The target is an HTH luxR-type domain-containing protein from Spirosoma, and the binder is a nanobody; both chains are numbered sequentially from the first residue shown.

Target sequence: MSKSYIRIVNQIMQYDLSKLSNRQKEILRLLAGDLSIDAISKRLSLTSRTISGHQQLIIKLLGLDNEAELIQLAKSVYL

Binder sequence, the first parent sequence: DVQLQASGGGSVQAGGSLRLSCVASQNLNRFVSLGWYRQVPGSQRERVALIALGVTFYAGSVEGRFTISRDNAKNSIYLQMNNLKPEDSAVYYCRALSSNAYWGQGTQVTVSS

The predicted pose of the binder on its target:
């Protein structure tokens, strides 16, 4: 079993992501990979405004202060 | 429906330690984030420490001195506060966040020089 698979399984089992929608989780995973808003917009076929709206909603839902914290959290959860 | 009971505040000299506790009436796994906030009279309530999806965040002024933790078996959230400074004096509130925000009643921390 690869180290990447083991890490992903351990993170999934350690974190309760049930409070996020599938789209929110997908955006969080892409943020962990350092994709820009524009790149995420193209990947998901959504406007950049829609992606930014999801970002702000996730920040609020998680009690975070800003986008830098959101990216830090995304990397901790998915990398 | 969710009750949070904060305790552990008190008076301590600078350099001292306190441990705050917050007991929830429900399983902590129902919440997406758990945190400690503080407020001095006349100021906004500020975030001190947060656990969100298992990831911890600290205000810069407390990093390295404060540690947030949880004990799911006791439905409890803790804030270990070391090397306390007079500017840490505040009412401390625990918060549990889901679709709604739930707050404890607060516990006073007073640090004298």

Every structure and every binding effect described here is a computational prediction, and none has been measured in an experiment.

Is predicted binding to the target preserved, improved, or reduced following the substitution G to F at position 54, in CDR2 of the binder? Reduced, and by a large margin. In the parent sequence, G54 only grazes Y15 of the target. With F54 the model no longer settles on a reliable placement of the binder, so there are no new contacts to read. A likely reason is size: glycine has no side chain, and a large aromatic ring may not fit in so tight a spot. The parent sequence stays as it is.

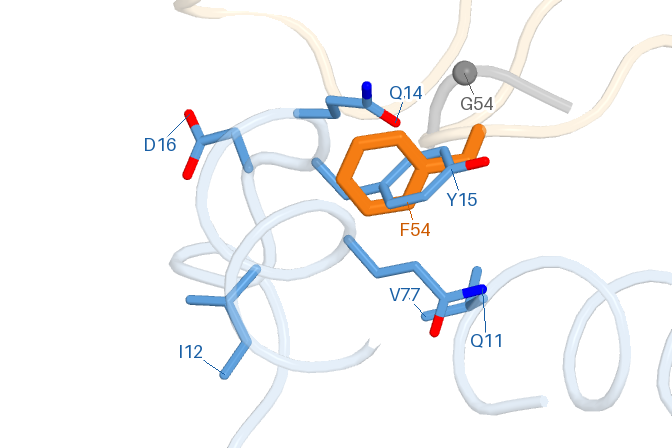
The G to F substitution at position 54, laid onto the parent's pose, with the old side chain in gray, the new one in orange and target residues including I12, Y15 and V77 in blue. Throughout, dashed lines are the polar contacts of just the one model drawn; a bond that most other predictions lack is treated as absent in the text.

With respect to the target, is the mutant with G to A at position 54 predicted to bind more tightly than the parent sequence? Yes, it is predicted to bind more tightly. Where G54 only grazes Y15, A54 packs against M13 of the target. The methyl group probably adds a little nonpolar contact beside a nonpolar residue without asking for much room. This mutant becomes the new parent sequence.

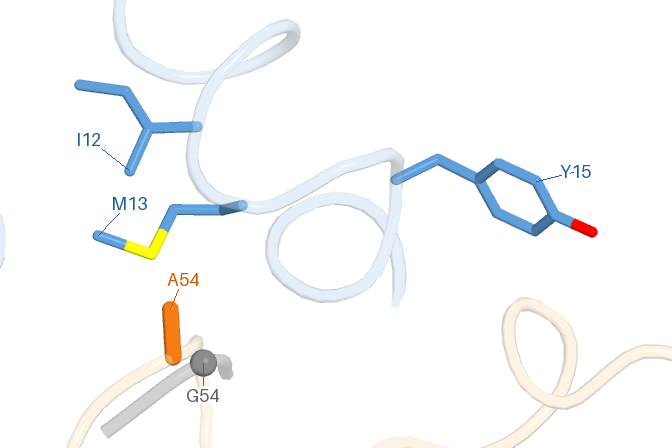
The G to A substitution at position 54, with target residues I12, M13 and Y15.

What does the double mutant, V to H at position 32 in CDR1 and F to M at position 57 in CDR2, do to predicted affinity for the target? It lowers it, by a large margin. In the parent sequence, V32 packs on K19 of the target, while F57 lies across L64, E69, Q72 and L73. Once both are replaced, the predicted complex loses its definition and neither new side chain has a dependable contact. One possible reason is that methionine lacks the flat aromatic face of F57, but the two substitutions arrive together, so the loss cannot be assigned to either. The parent sequence is kept.

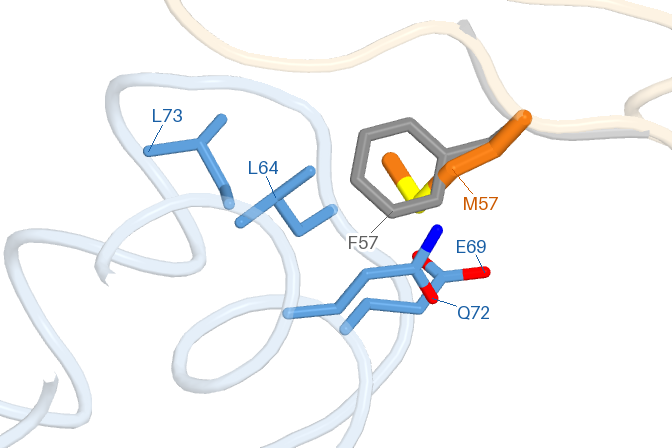
The F to M substitution at position 57, laid onto the parent's pose, with target residues L64, E69, Q72 and L73.

True or false: with L to F at position 53, in CDR2, the binder is no longer predicted to bind the target as well as the parent sequence does. True, it is predicted to bind less well. L53 sits among D16, L62, L73 and V77 of the target. F53 keeps the first three, gives up V77 and picks up L17 and L20. The number of neighbors does not fall, so the contact list alone does not explain the loss; perhaps the bulkier ring fits this pocket less comfortably. The substitution is dropped.

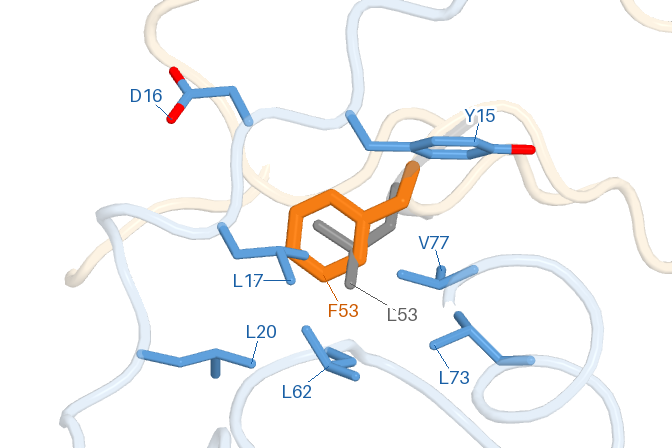
The L to F substitution at position 53, with target residues including D16, L17, L20, L62, L73 and V77.

Is the target predicted to be bound less tightly after F to V at position 57? Yes, much less tightly. This substitution stands alone, so the effect belongs to position 57. F57 covers L64, E69, Q72 and L73 in the parent sequence; with V57 the model finds no trustworthy arrangement. Valine is nonpolar too, which suggests that being nonpolar is not enough here and that the size or aromatic character of phenylalanine matters. F57 stays in the parent sequence.

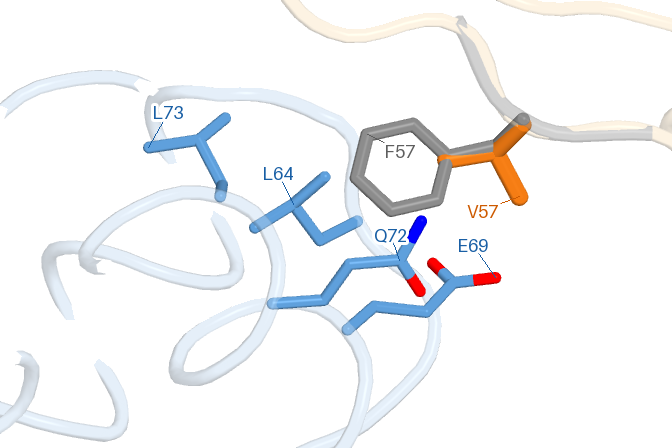
The F to V substitution at position 57, laid onto the parent's pose, with target residues L64, E69, Q72 and L73.

Is predicted binding preserved, improved, or reduced following N to F at position 29, in CDR1, together with L to F at position 53? Reduced. N29 packs on Y15 of the target in the parent sequence, but F29 holds no lasting contact with the target. F53 touches D16, L17, L62 and L73, again without V77. Since L to F at position 53 is also unfavorable by itself, the most that can be said is that F29 does not rescue it; its own effect remains unknown. The parent sequence is unchanged.

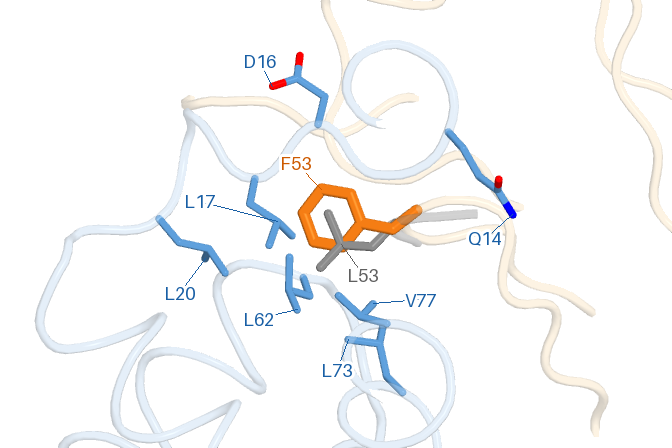
The L to F substitution at position 53 in this double mutant, with target residues including D16, L17, L62, L73 and V77.

Is the mutant carrying N to D at position 29 and V to I at position 32, both in CDR1, predicted to bind the target more tightly than the parent sequence? Yes, more tightly. N29 packs on Y15, whereas D29 forms a hydrogen bond to K19 of the target through its own backbone, not its acidic side chain. V32 touches K19; I32 touches K19 and also L61 and L62. Isoleucine's extra carbon plausibly suits those leucines. The two substitutions are not separated, so they share the credit, and together they enter the parent sequence.

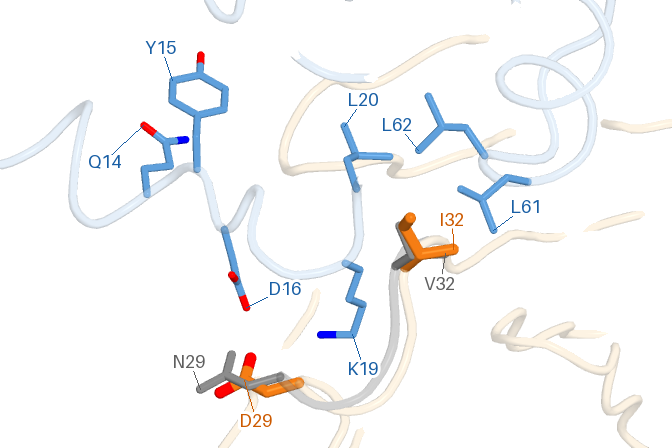
The N to D substitution at position 29 and the V to I substitution at position 32, with target residues including Y15, K19, L61 and L62.

What do R to I at position 30, in CDR1, and L to R at position 97, in CDR3, do together to predicted affinity for the target? They raise it. Position 30 merely brushes K19 with either residue. L97 makes only light contact with K60, L61, L62 and G63, while R97 packs on L61. Nearby, D29 now packs on Y15, the backbone of F31 bonds to K19, and I32 reaches L20; in exchange, the side chain of S33 loses its hydrogen bond to the backbone of L62, and A54 loses Y15. Removing a positive charge near K19 may help, but this pair does not show which substitution matters. Both are carried forward in the new parent sequence.

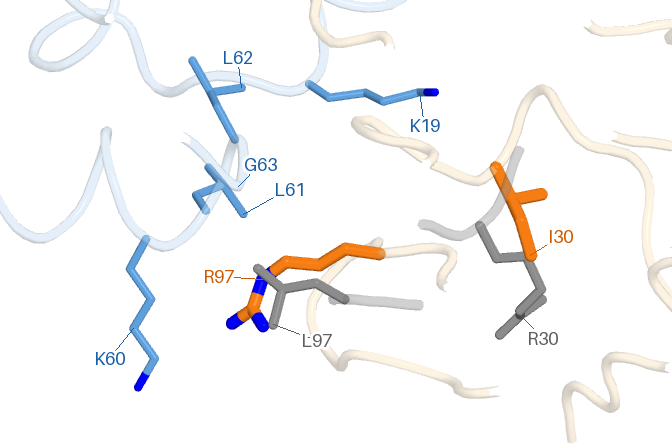
The R to I substitution at position 30 and the L to R substitution at position 97, with target residues K19, K60, L61, L62 and G63.

True or false: with A to P at position 54, the binder is no longer predicted to bind the target as well as the parent sequence. True, it is predicted to bind far less well. A54 packs on M13, and with P54 the modelled interface becomes too uncertain to interpret. Proline is bulkier than alanine and restricts the backbone, either of which could disturb this part of CDR2. A54 is retained.

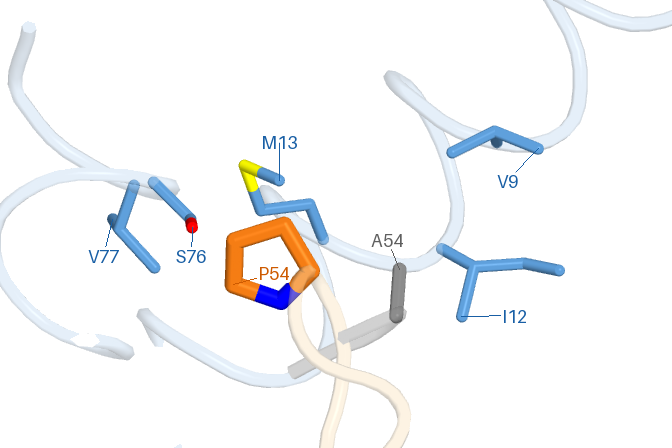
The A to P substitution at position 54, laid onto the parent's pose, with target residues including I12, M13 and V77.

Is the target predicted to be bound less tightly after V to Y at position 55, in CDR2? Yes, much less tightly. V55 packs on L73 and S76 of the target. Y55 leaves the model without a dependable pose. The likely problem is that a small nonpolar side chain gives way to a large one with a polar hydroxyl, in a place that may have little space to spare. The parent sequence keeps V55.

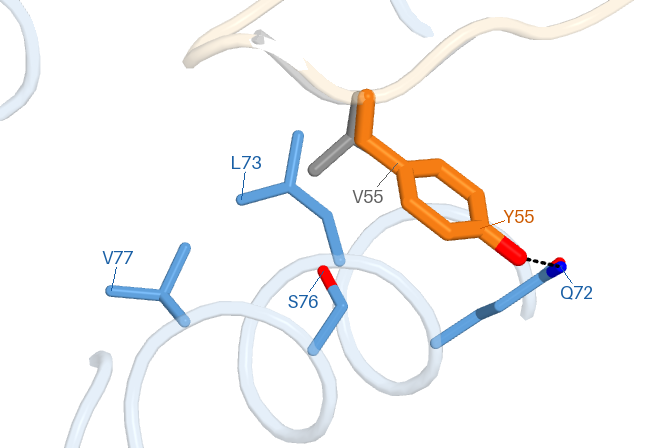
The V to Y substitution at position 55, with target residues Q72, L73, S76 and V77.

Is predicted binding preserved, improved, or reduced following R to L at position 97, with I30 left in place? Reduced. L97 goes back to light contact with K60, L61, L62 and G63 in place of R97's packing on L61. S33 regains its bond to the backbone of L62 and A54 regains Y15, but D29 loses Y15, F31 loses its backbone bond to K19, and I32 loses L20. This isolates position 97: arginine is favored there when I30 is present. Its longer side chain may explain the firmer packing on L61. Whether I30 helps by itself is still open. R97 remains.

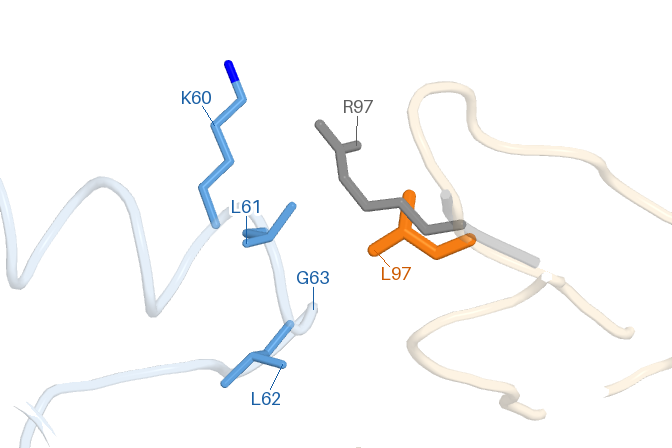
The R to L substitution at position 97, with target residues K60, L61, L62 and G63.

Is the mutant with L to F at position 50 and V to A at position 55, both in CDR2, predicted to bind more tightly than the parent sequence? No; predicted binding is far weaker. L50 packs on G63 and L64 of the target, and V55 on L73 and S76. Neither F50 nor A55 comes with a pose that can be relied on. One side chain grows and the other shrinks, so both fits may suffer, but the pair cannot say which change does the damage. The parent sequence stands.

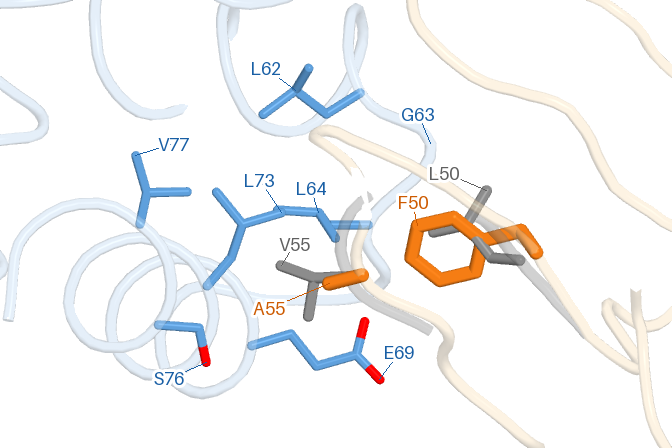
The L to F substitution at position 50 and the V to A substitution at position 55, laid onto the parent's pose, with target residues including G63, L64, L73 and S76.

What does L to Y at position 53 do to predicted affinity for the target? It lowers it sharply. L53 now packs on D16, L17, L62, L73 and V77, a mostly nonpolar surrounding. With Y53 the predicted complex is no longer well defined. Tyrosine brings both an aromatic ring and a polar hydroxyl, and neither seems to suit this setting. L53 stays.

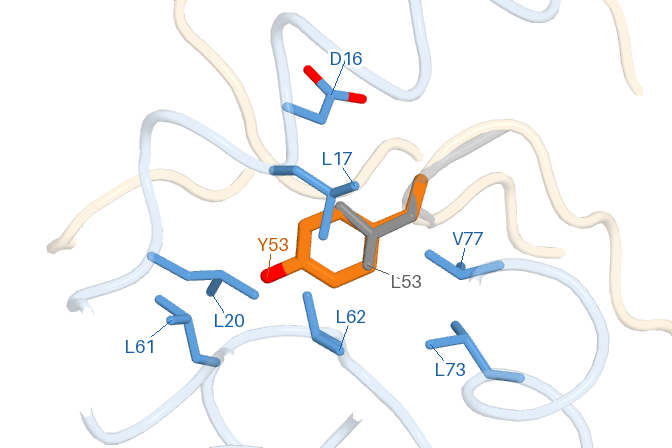
The L to Y substitution at position 53, laid onto the parent's pose, with target residues including D16, L17, L62, L73 and V77.

True or false: with I to Q at position 32 and F to H at position 57, the binder is no longer predicted to bind the target as well as the parent sequence. True, it is predicted to bind far less well. Here the binder adopts a different pose. I32 packs on K19, L20, L61 and L62, but Q32 only on K60. F57 leaves L64, E69, Q72 and L73; H57 instead packs on Y15, D16 and L62, and its side chain bonds to the backbone of D16 and L61. Those new hydrogen bonds evidently do not make up for what is lost, perhaps because two nonpolar side chains have become polar. The shares of blame cannot be divided, and the parent sequence is kept.

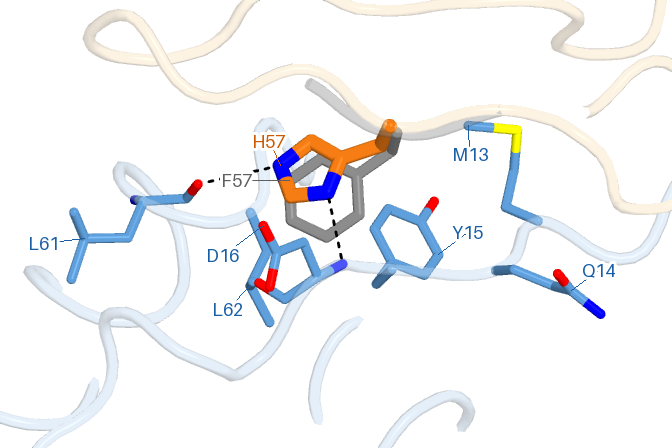
The F to H substitution at position 57, with the old binder laid onto the new pose and target residues including Y15, D16, L61 and L62.

Is the target predicted to be bound less tightly after L to V at position 53 and R to V at position 95, in CDR3? Yes, much less tightly. L53 has its five target neighbors, while R95 only skims K60 and G63. Neither valine is placed with any confidence. V53 is shorter than leucine and may fill the pocket poorly, but the change at position 95 comes with it, so the cause stays uncertain. Neither substitution is adopted.

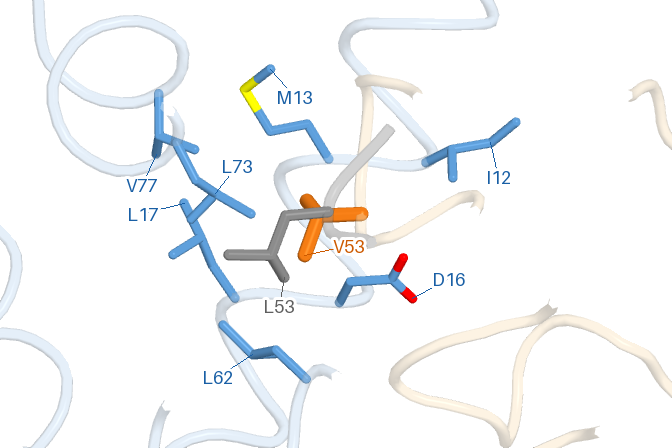
The L to V substitution at position 53, laid onto the parent's pose, with target residues including D16, L17, L62, L73 and V77.

Is predicted binding preserved, improved, or reduced following I to L at position 30 and L to D at position 53? Reduced, by a large margin. I30 barely meets K19, whereas L53 is buried against D16, L17, L62, L73 and V77. The model gives no firm pose for the double mutant. An acidic side chain among nonpolar residues, and close to the acidic D16, is a plausible cause, though L30 is not tested separately. The parent sequence is left unchanged.

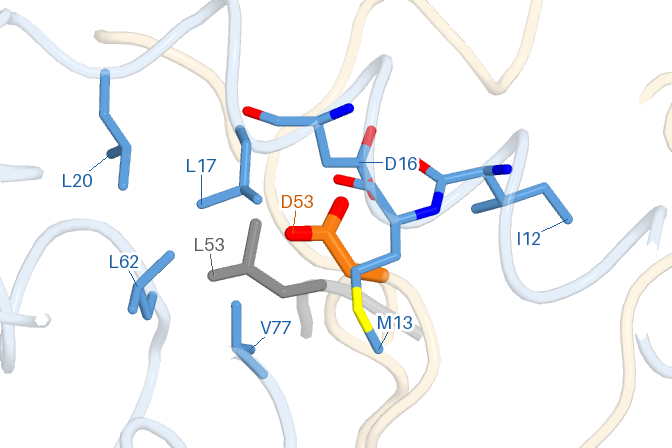
The L to D substitution at position 53, laid onto the parent's pose, with target residues including D16, L17, L62 and V77.

The best design overall is therefore the parent sequence that emerges from the R30I and L97R pair. It carries D29, I30, I32, A54 and R97, and is predicted to bind far better than the starting sequence.

Final binder sequence: DVQLQASGGGSVQAGGSLRLSCVASQNLDIFISLGWYRQVPGSQRERVALIALAVTFYAGSVEGRFTISRDNAKNSIYLQMNNLKPEDSAVYYCRARSSNAYWGQGTQVTVSS

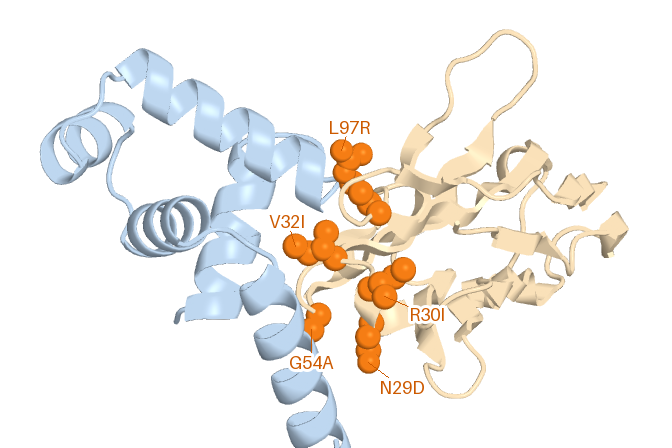
The whole final complex, with the target in pale blue, the binder in pale orange and the side chains that differ from the start as orange spheres.

What does this target want from a binder? The predictions favor a nonpolar CDR2 surface set against its leucine-rich face. Position 53 wants leucine: phenylalanine and tyrosine each do worse alone, and valine and aspartate fail in company with other changes. Position 57 wants phenylalanine; valine fails alone, and methionine and histidine fail in pairs. Position 54 wants something very small, with alanine favored over glycine and both phenylalanine and proline strongly disfavored. Position 55 favors valine over tyrosine, while the cases against A55 and F50 rest on one shared mutant.

In CDR1, isoleucine at position 32 looks suitable beside K19, L20, L61 and L62, and D29 accompanies it, but their gains are not separated. In CDR3, arginine at position 97 is favored over leucine in the presence of I30, whose own value is unresolved. R47, in the framework, is never varied; its modelled salt bridges with D65 and E69 of the target, and its side-chain bond to the backbone of G63, make it a sensible residue to keep. Above all, the predictions advise against bulk at position 54 and against polar or oversized replacements at position 53.